# Molecular recognition of an AP2 domain protein by a helical minibinder

The target is an AP2 domain protein from Enterobacteriaceae, possibly represented here by a single domain.

Target sequence: MNDHLSQRYLLECFDYAPDTGLLSWRRRPIHHFTSEVAMNRFNGRFTGKEASSSLNGRYLYVCVNKKHHLCHRIVWCMHHGSWPEDDVDHINGNKCDNRIENLRCVNRSQNMSNVGMQKNNSSGFIGVFWASREAKWMAVVAHNKKNIRLGMFDCPIQAALAYNAGALKYHGSYAQKKVDINIKAIELARSE

Starting binder, a three-helix design of 64 residues: ELTLEELMKDHRLRMKAAIKSGATKEQLERFLENASASADDKELEEYDKFKEEAMKEFDEYKKR

This is the structural model for those sequences.
């Protein structure tokens, strides 16, 4: 279970309207911020506004505590009191419709190898793919005709570092060219 | 916890993917606003630069 955010913290951040699915920013208390200036700036800009956005037209996301979260999992936690143990599915298939009546927790243990990994590598790093269901970057190395998941990360640079370590572990010196490519890509990203 | 540098790289990758996937200007503006919701005072200038960069990239992609 990912427990970075408690239900109490979420209830201090957001108002959720279960009948419409709308997730809005509340006026947040001082302990959420490093300073009163930061609090006043945030509350003046965002209080009452819709907190969610769609990155790719499929799911709604919210950025809180410097991490992107799937809104349907956020509202599940807010409404039910705990993070869902399994996937949360949209009953009518509209992944932007986060009314509580349209959400169900599903046990999807049957085909764990069919996670929603994109075929196109849009990250710019070898072995790093966007996992839309988890809203994270996944590091993957191919070994013996199987894809080995090396981890899930909030940042694609962290995933690239994990790929490099795993590629050297599984392929040794044969991985060095790919590792060097990722190192150059990381250096370029940090200089921009 | 991510450094600002790492977080900004993530934001840029997400922004570029959204533009290529056909995001509307409104969707991009909402993403940019949502991304900045967690910014500390020290980070605001970097987020302002990112917003300008993103809107320029959006306009250039749509000129295609």
């Amino acid at each position: 279970m990912n427990d970075h955010l408690s239900q109490r913290y979420l209830l201090e951040c957001f108002d959720y309207a279960p009948d419409t699915g709308l997730l809005s920013w509340r006026r947040r208390p001082i302990h959420h911020f490093t300073s009163e200036v930061a609090m006043n700036r945030f509350n003046g800009r965002f209080t009452g506004k819709e907190a969610s956005s769609s990155l790719n037209g499929r799911y709604l996301y919210v950025c809180v505590n410097k991490k992107h979260h799937l809104c349907h999992r956020i509202v599940w936690c807010m409404h039910h009191g705990s993070w869902p143990e399994d996937d949360v599915d949209h009953i009518n298939g509209n992944k932007c419709d986060n009314r509580i009546e349209n959400l169900r927790c599903v046990n999807r243990s049957q085909n764990m190898s069919n996670v929603g990994m994109q075929k196109n590598n849009s990250s710019g790093f070898i072995g790093v793919f966007w996992a839309s269901r988890e809203a994270k970057w996944m590091a993957v190395v191919a070994h013996n005709k199987k894809n080995i998941r090396l981890g899930m990360f909030d940042c694609p640079i962290q995933a690239a570092l994990a790929y490099n370590a795993g590629a050297l572990k599984y392929h040794g010196s044969y991985a060095q060219k790919k590792v060097d490519i990722n190192i150059k890509a990381i250096e370029l990203a940090r200089s921009e | 916890e991510l450094t600002l540098e790492e977080l900004m790289k993530d934001h840029r990758l997400r922004m570029k993917a959204a533009i290529k996937s056909g995001a509307t200007k409104e969707q991009l503006e909402r993403f940019l606003e949502n991304a900045s919701a967690s910014a500390d005072d020290k980070e605001l200038e970097e987020y302002d630069k990112f917003k300008e960069e993103a809107m320029k990239e959006f306009d250039e992609y749509k000129k295609r």

The site on the target combines nonpolar side chains (Trp25, Phe46, Leu55 and Cys63) with polar and charged ones (Arg41, Arg45, Glu50, Lys66 and His68). The binder's second helix lies across this surface, with further contacts from the first and third. All structures and binding effects described here are computed estimates that await experimental confirmation. Each mutant is made from, and compared with, the working design, the best design up to that point.

## 1. Q27M and K51M

Binder Gln27, in helix 2, grazes target Ser54, while binder Lys51, in helix 3, lies near the like charge of target Arg45. The substitutions are predicted to render the binder neither more nor less potent, and are set aside. Met27 rests against target Leu55 and Asn56, and Met51 has no lasting partner. Lost packing between binder His11 and target His68 may offset any benefit.

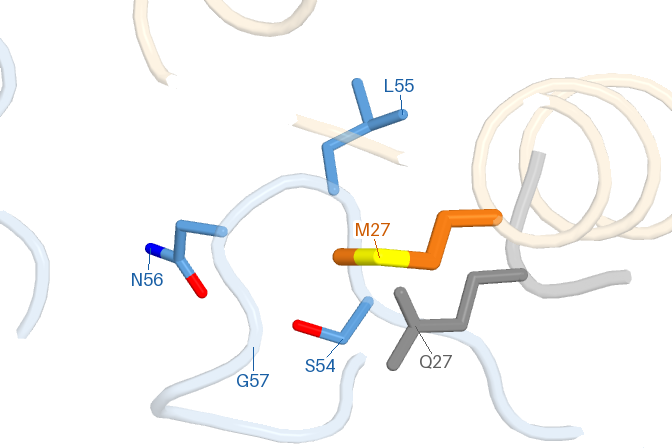
Q27M near target Ser54, Leu55 and Asn56, with the old side chain gray, the new one orange and target residues blue. The close-ups each come from a single predicted structure, whose polar contacts are dashed; some don't hold up in repeat predictions, and the text doesn't count them.

## 2. N34D and E43D

Binder Asn34, in helix 2, hydrogen-bonds to the target's Ser53 and the backbone of its Tyr61 and Cys63. Binder Glu43, in helix 3, pairs with target Lys66. The combination is unfavorable for predicted binding, and no reliable pose emerges. Aspartate lacks asparagine's side-chain hydrogen-bond donor and has less reach than glutamate, so either substitution could be responsible.

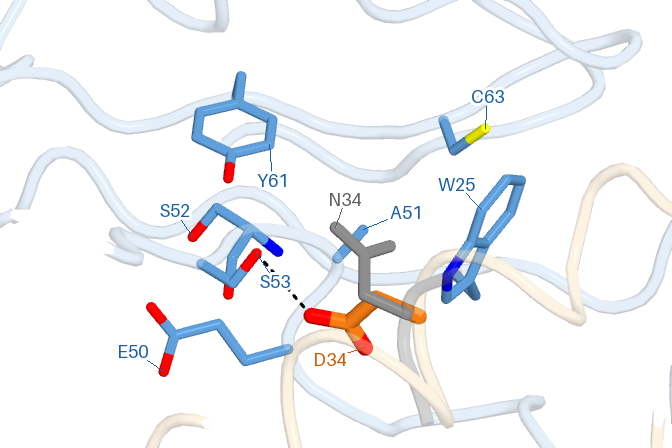
N34D among target Ser53, Tyr61 and Cys63.

## 3. D41P

Binder Asp41, at the start of helix 3, forms a salt bridge with target Arg41. With proline here, modelled binding holds, and the working design is unchanged. Pro41 lies against target Ala38 and Arg41, and binder Leu2 gains a backbone hydrogen bond with target Lys66. These contacts plausibly compensate for the lost bridge.

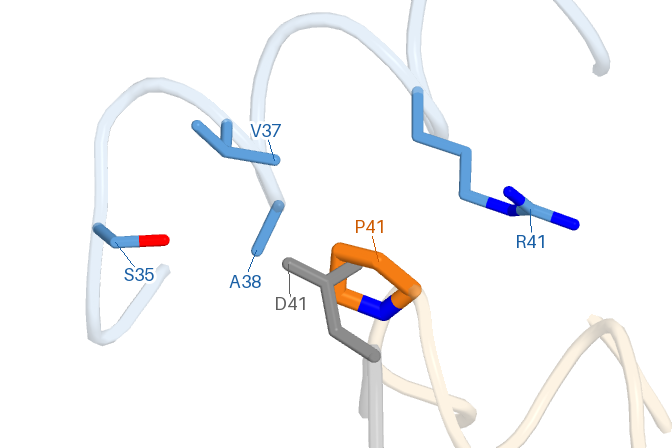
D41P beside target Ala38 and Arg41.

## 4. E1M and L28V

Neither Glu1, at the binder's amino terminus, nor Leu28, in its second helix, contacts the target steadily. The substitutions render the binder more potent in the prediction, and both enter the working design. Met1 settles against target Asn65 and Lys66, Val28 brushes target Leu55, and binder Ser36 hydrogen-bonds to target Arg45, although salt bridges to target Glu50 and Arg41 lapse. The terminal packing may help, but neither substitution is tested alone.

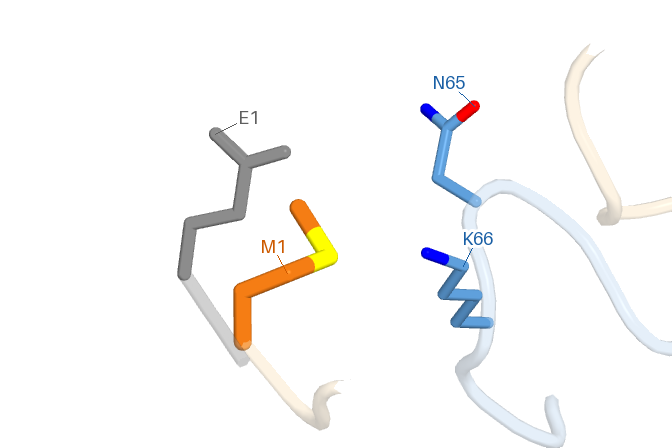
E1M beside target Asn65 and Lys66.

## 5. M55F and Y61H

Binder Met55 and Tyr61 sit in helix 3 without persistent target contacts. Replacing them is computed to be unfavorable for binding, and the mutant cannot be placed with confidence. Interface contacts do not explain this, though the binder's own helix packing may be disturbed.

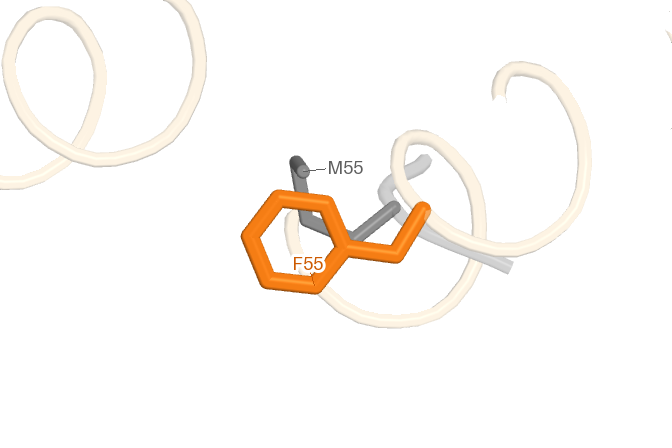
M55F, with the mutant laid onto the earlier design's pose and no target residue close enough to draw.

## 6. L7M

Binder Leu7, in helix 1, leans on target Lys66. With methionine in its place, predicted binding holds, and the substitution is not adopted. Met7 keeps the contact, while binder Leu2 takes over from Met1 against the same lysine. Either nonpolar side chain seems to suit lysine's hydrocarbon stem.

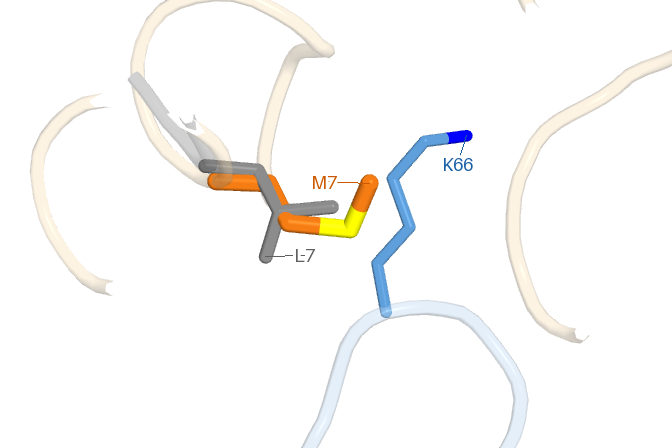
L7M beside target Lys66.

## 7. A23V and F31I

Binder Ala23, in a loop, just reaches target Leu55, while binder Phe31, in helix 2, covers target Leu55 and His68. The pair is expected to render the binder less potent, and yields no dependable pose. Branched isoleucine may be a poor replacement for the broad aromatic ring, but valine could also strain the loop.

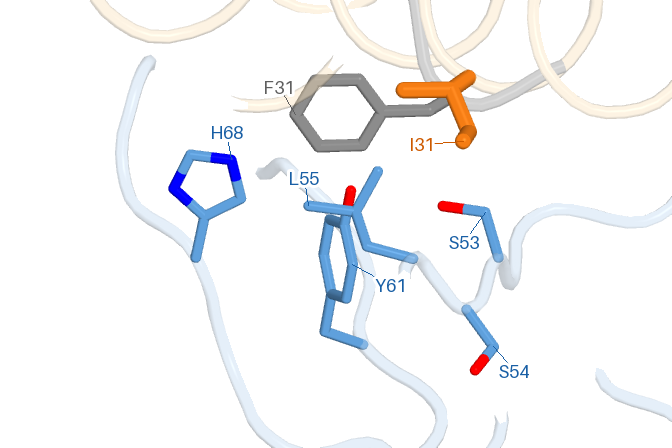
F31I near target Leu55, Tyr61 and His68.

## 8. L7M and S36A

Binder Leu7 touches target Lys66, and binder Ser36, in helix 2, hydrogen-bonds to target Arg45. Together the substitutions are favorable for modelled binding, and both are carried forward. Met7 stays on the lysine, and Ala36 only skims target Arg45 and Phe46. Elsewhere, binder Asp10 gains packing with target Pro156, and binder His11 with target His68. Because L7M alone is neutral, S36A probably makes the difference, alone or in concert with it. The serine's hydrogen bond appears dispensable, and alanine may stabilize the helix.

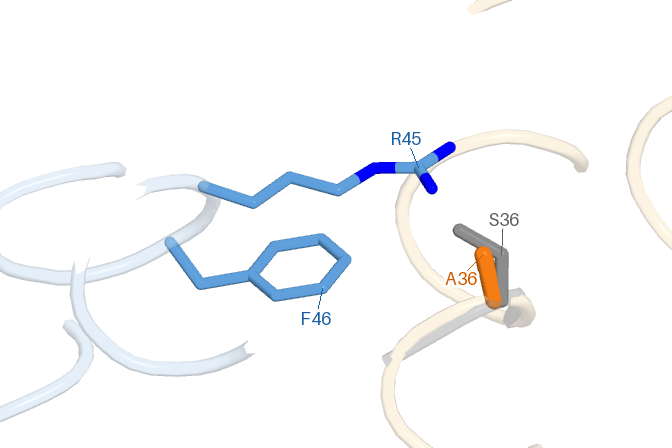
S36A near target Arg45 and Phe46, with the old binder laid onto the new pose.

## 9. K9W and S38Q

Binder Lys9, in helix 1, hydrogen-bonds to the target backbone at Ala189, Arg190 and Glu192. Binder Ser38, in helix 2, does likewise from target Cys63 through Lys66. When both are replaced, predicted binding worsens. Trp9 meets target Phe125, Ile157 and Ala189 without those bonds, and Gln38 retains backbone bonds only to target Cys63 and Asn65. The new packing apparently fails to repay the lost polar contacts.

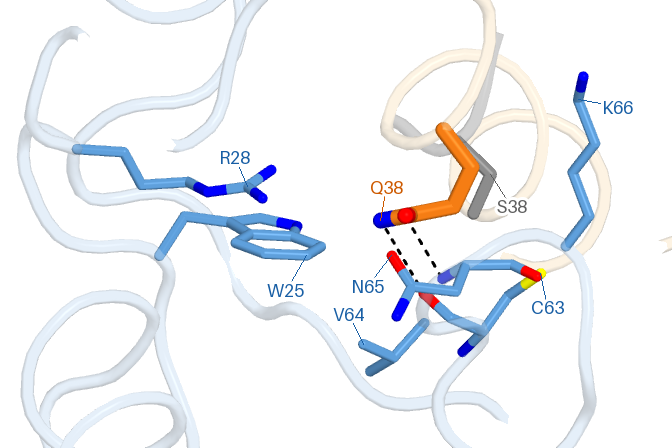
S38Q beside target Cys63, Val64, Asn65 and Lys66.

## 10. V28M and A36I

In helix 2, binder Val28 lightly contacts target Leu55, as binder Ala36 does target Arg45 and Phe46. Enlarging both renders the binder less potent in the model. Met28 and Ile36 press more fully against those same partners, so the contacts alone do not explain the decline. The extra bulk may hinder the seating of the helix.

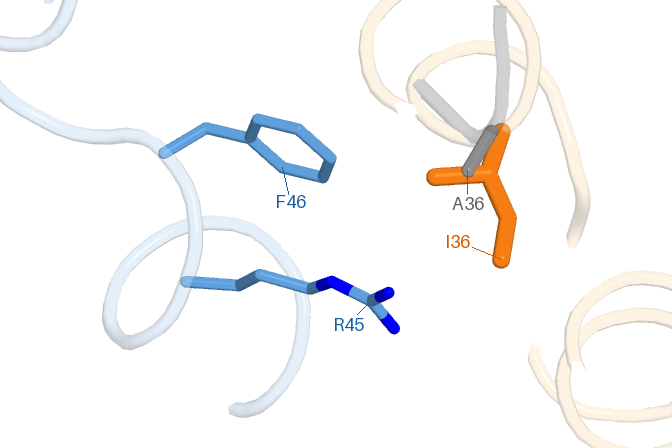
A36I beside target Arg45 and Phe46.

## 11. A37L

Binder Ala37, in helix 2, nestles against target Trp25, Phe42 and Phe46. A37L is strongly unfavorable for predicted binding. Leu37 touches the same rings and also target Cys63, but binder Leu2, Leu13 and Arg14 lose their packing with target Lys66, Pro156 and His68, respectively. The aromatic cluster probably has room for little more than a methyl group, so leucine displaces the binder.

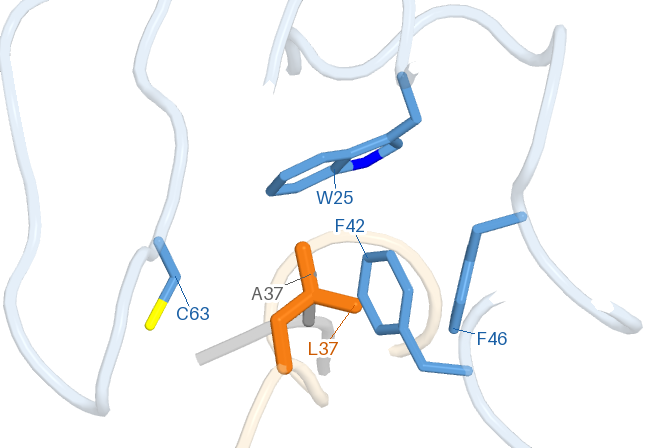
A37L among target Trp25, Phe42, Phe46 and Cys63.

## 12. E33W and L44R

Binder Glu33, in helix 2, forms a salt bridge with target Arg45, and binder Leu44, in helix 3, rests on target Arg41. With this pair of substitutions, computed binding worsens. Trp33 trades the bridge for packing against target Arg45 and Phe46, while Arg44 finds no stable partner. A more positive binder face probably suits these target arginines poorly.

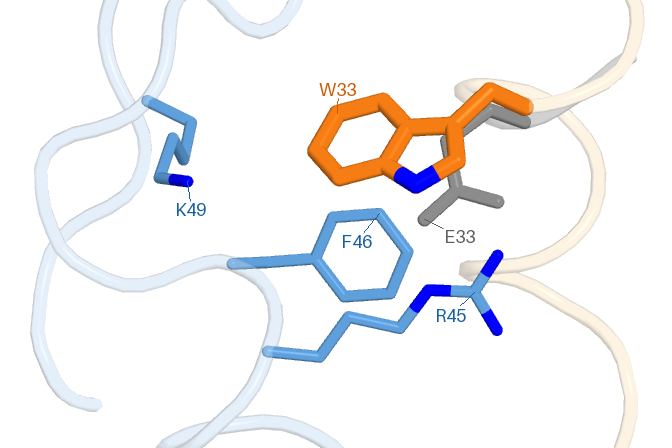
E33W near target Arg45, Phe46 and Lys49.

## 13. R14Q and E33D

Binder Arg14, in helix 1, hydrogen-bonds to target His68 and lies against target Trp130 and Trp137. Binder Glu33 pairs with target Arg45. The substitutions are predicted to render the binder less potent. Gln14 scarcely reaches target Leu55 and His68, and Asp33 loses the salt bridge despite keeping its charge. Side-chain length may matter at either position.

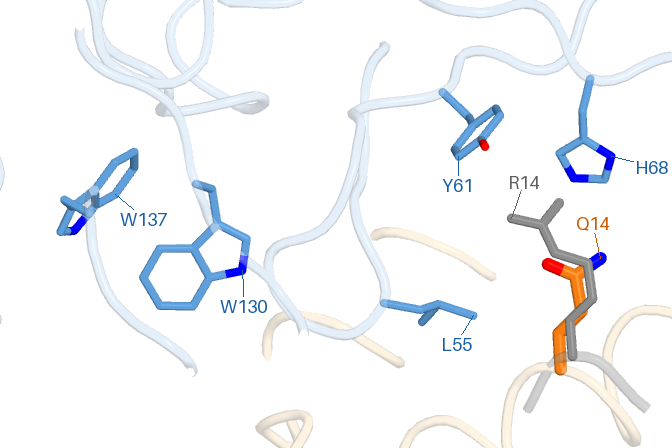
R14Q near target His68, Trp130 and Trp137.

## 14. A35R and E43K

Binder Ala35, in helix 2, sits against target Cys63, and binder Glu43 forms a salt bridge with target Lys66. The two positive replacements are unfavorable for modelled binding. Arg35 hydrogen-bonds to target His68, but binder His11 loses its own bond there. Lys43 makes no lasting contact, and binder Leu2 and Met7 leave target Lys66. Charge repulsion and competition for the target histidine are both plausible causes.

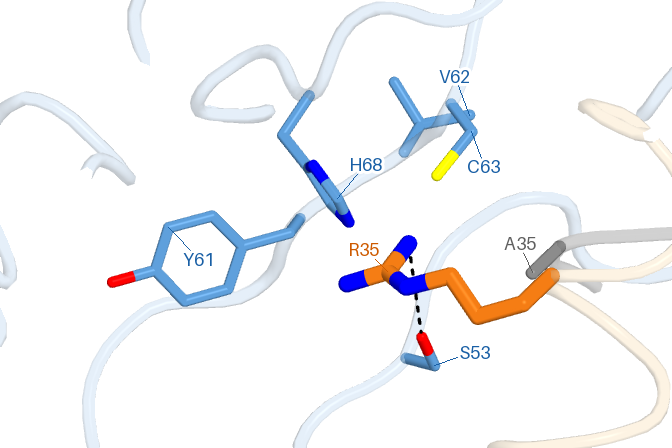
A35R near target Cys63 and His68.

## 15. E6S and D10M

In helix 1, binder Glu6 touches target Cys155, while binder Asp10 hydrogen-bonds to target Trp137 and contacts target Pro156. Without these acids, predicted binding worsens. Ser6 disengages, and Met10 lies against target Cys155 and Pro156 without the hydrogen bond. Binder His11 and Arg14 also lose interactions with target His68, suggesting that one or both acids help position the helix.

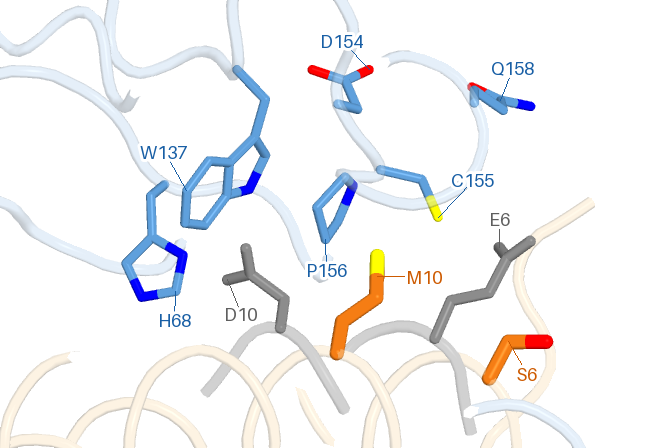
D10M and E6S near target Trp137, Cys155 and Pro156.

## 16. R30Q

Binder Arg30, in helix 2, pairs with target Glu50 and touches target Ser53. R30Q leaves the binder's predicted potency about the same, and is not kept. Gln30 makes only glancing contact with target Glu50, Ser52 and Ser53. The salt bridge seems to contribute little, perhaps because water competes for both charges.

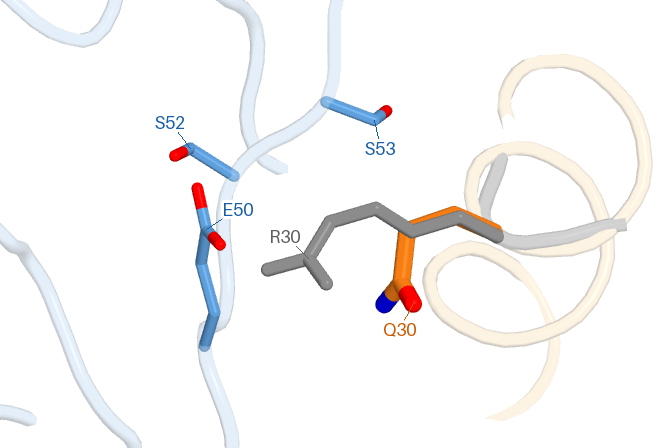
R30Q beside target Glu50, Ser52 and Ser53.

## 17. K16L and R30K

Binder Lys16, in helix 1, has no regular target partner, whereas binder Arg30 engages target Glu50 and Ser53. The pair is favorable for computed binding and joins the working design. Lys30 preserves the salt bridge, Leu16 remains unengaged, and binder His11 and Arg14 lose interactions with target His68. These contacts do not account for the gain. Leucine might stabilize the binder itself, but its effect is not isolated.

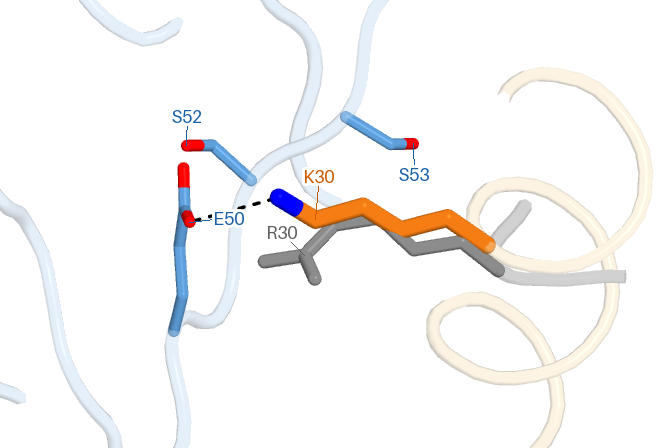
R30K beside target Glu50, Ser52 and Ser53.

## 18. H11T

Binder His11, in helix 1, now only grazes target Cys63 and His68. With threonine here, predicted binding improves greatly, and the substitution is kept. Thr11 hydrogen-bonds to target His68, and the pose shifts. Binder Leu2 leaves target Lys66, Asp154 and Cys155 for target Ile183, while binder Met1 and Leu4 close on the lysine. The smaller polar side chain probably permits a better fit of the whole helix.

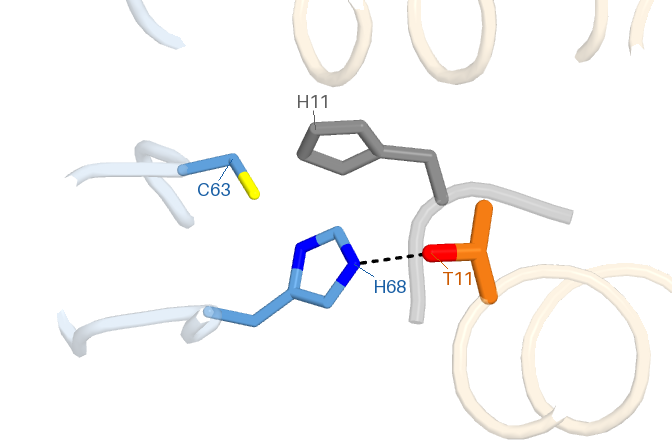
H11T beside target Cys63 and His68.

## The resulting design

The best design carries E1M, L7M, H11T, K16L, L28V, R30K and S36A. It is predicted to bind far better than the starting binder, with a confidently modelled interface.

Final sequence: MLTLEEMMKDTRLRMLAAIKSGATKEQVEKFLENAAASADDKELEEYDKFKEEAMKEFDEYKKR

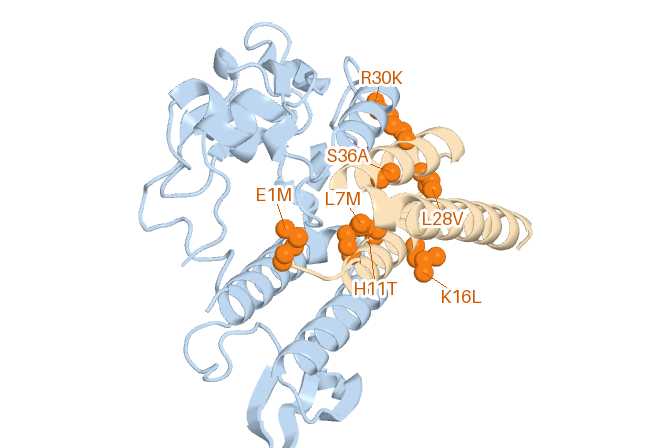
The whole final complex, with the target pale blue, the binder pale orange and side chains that differ from the start as orange spheres.

## What this target wants from a binder

The predictions favor a second helix with small side chains where it approaches the target closely. The clearest case is binder Ala37 against target Trp25, Phe42 and Phe46, and alanine also suits binder position 36. Binder Phe31 supplies aromatic packing, while Asn34 and Ser38 on the same helix hydrogen-bond to the target backbone, although the evidence for these comes from paired substitutions.

In helix 1, the predictions favor threonine at binder position 11, bonding to target His68, with the long binder Arg14 alongside. Nonpolar binder Met1, Leu4 and Met7 gather around target Lys66. Binder Glu33, Asp41 and Glu43 complement target Arg45, Arg41 and Lys66, respectively, though the salt bridges from binder positions 30 and 41 appear replaceable.

The predictions argue most strongly against bulk at binder position 37. More tentatively, they disfavor positive charge at binder positions 35, 43 and 44, shorter side chains at 14, 33 and 43, and giving up hydrogen bonds merely to gain packing.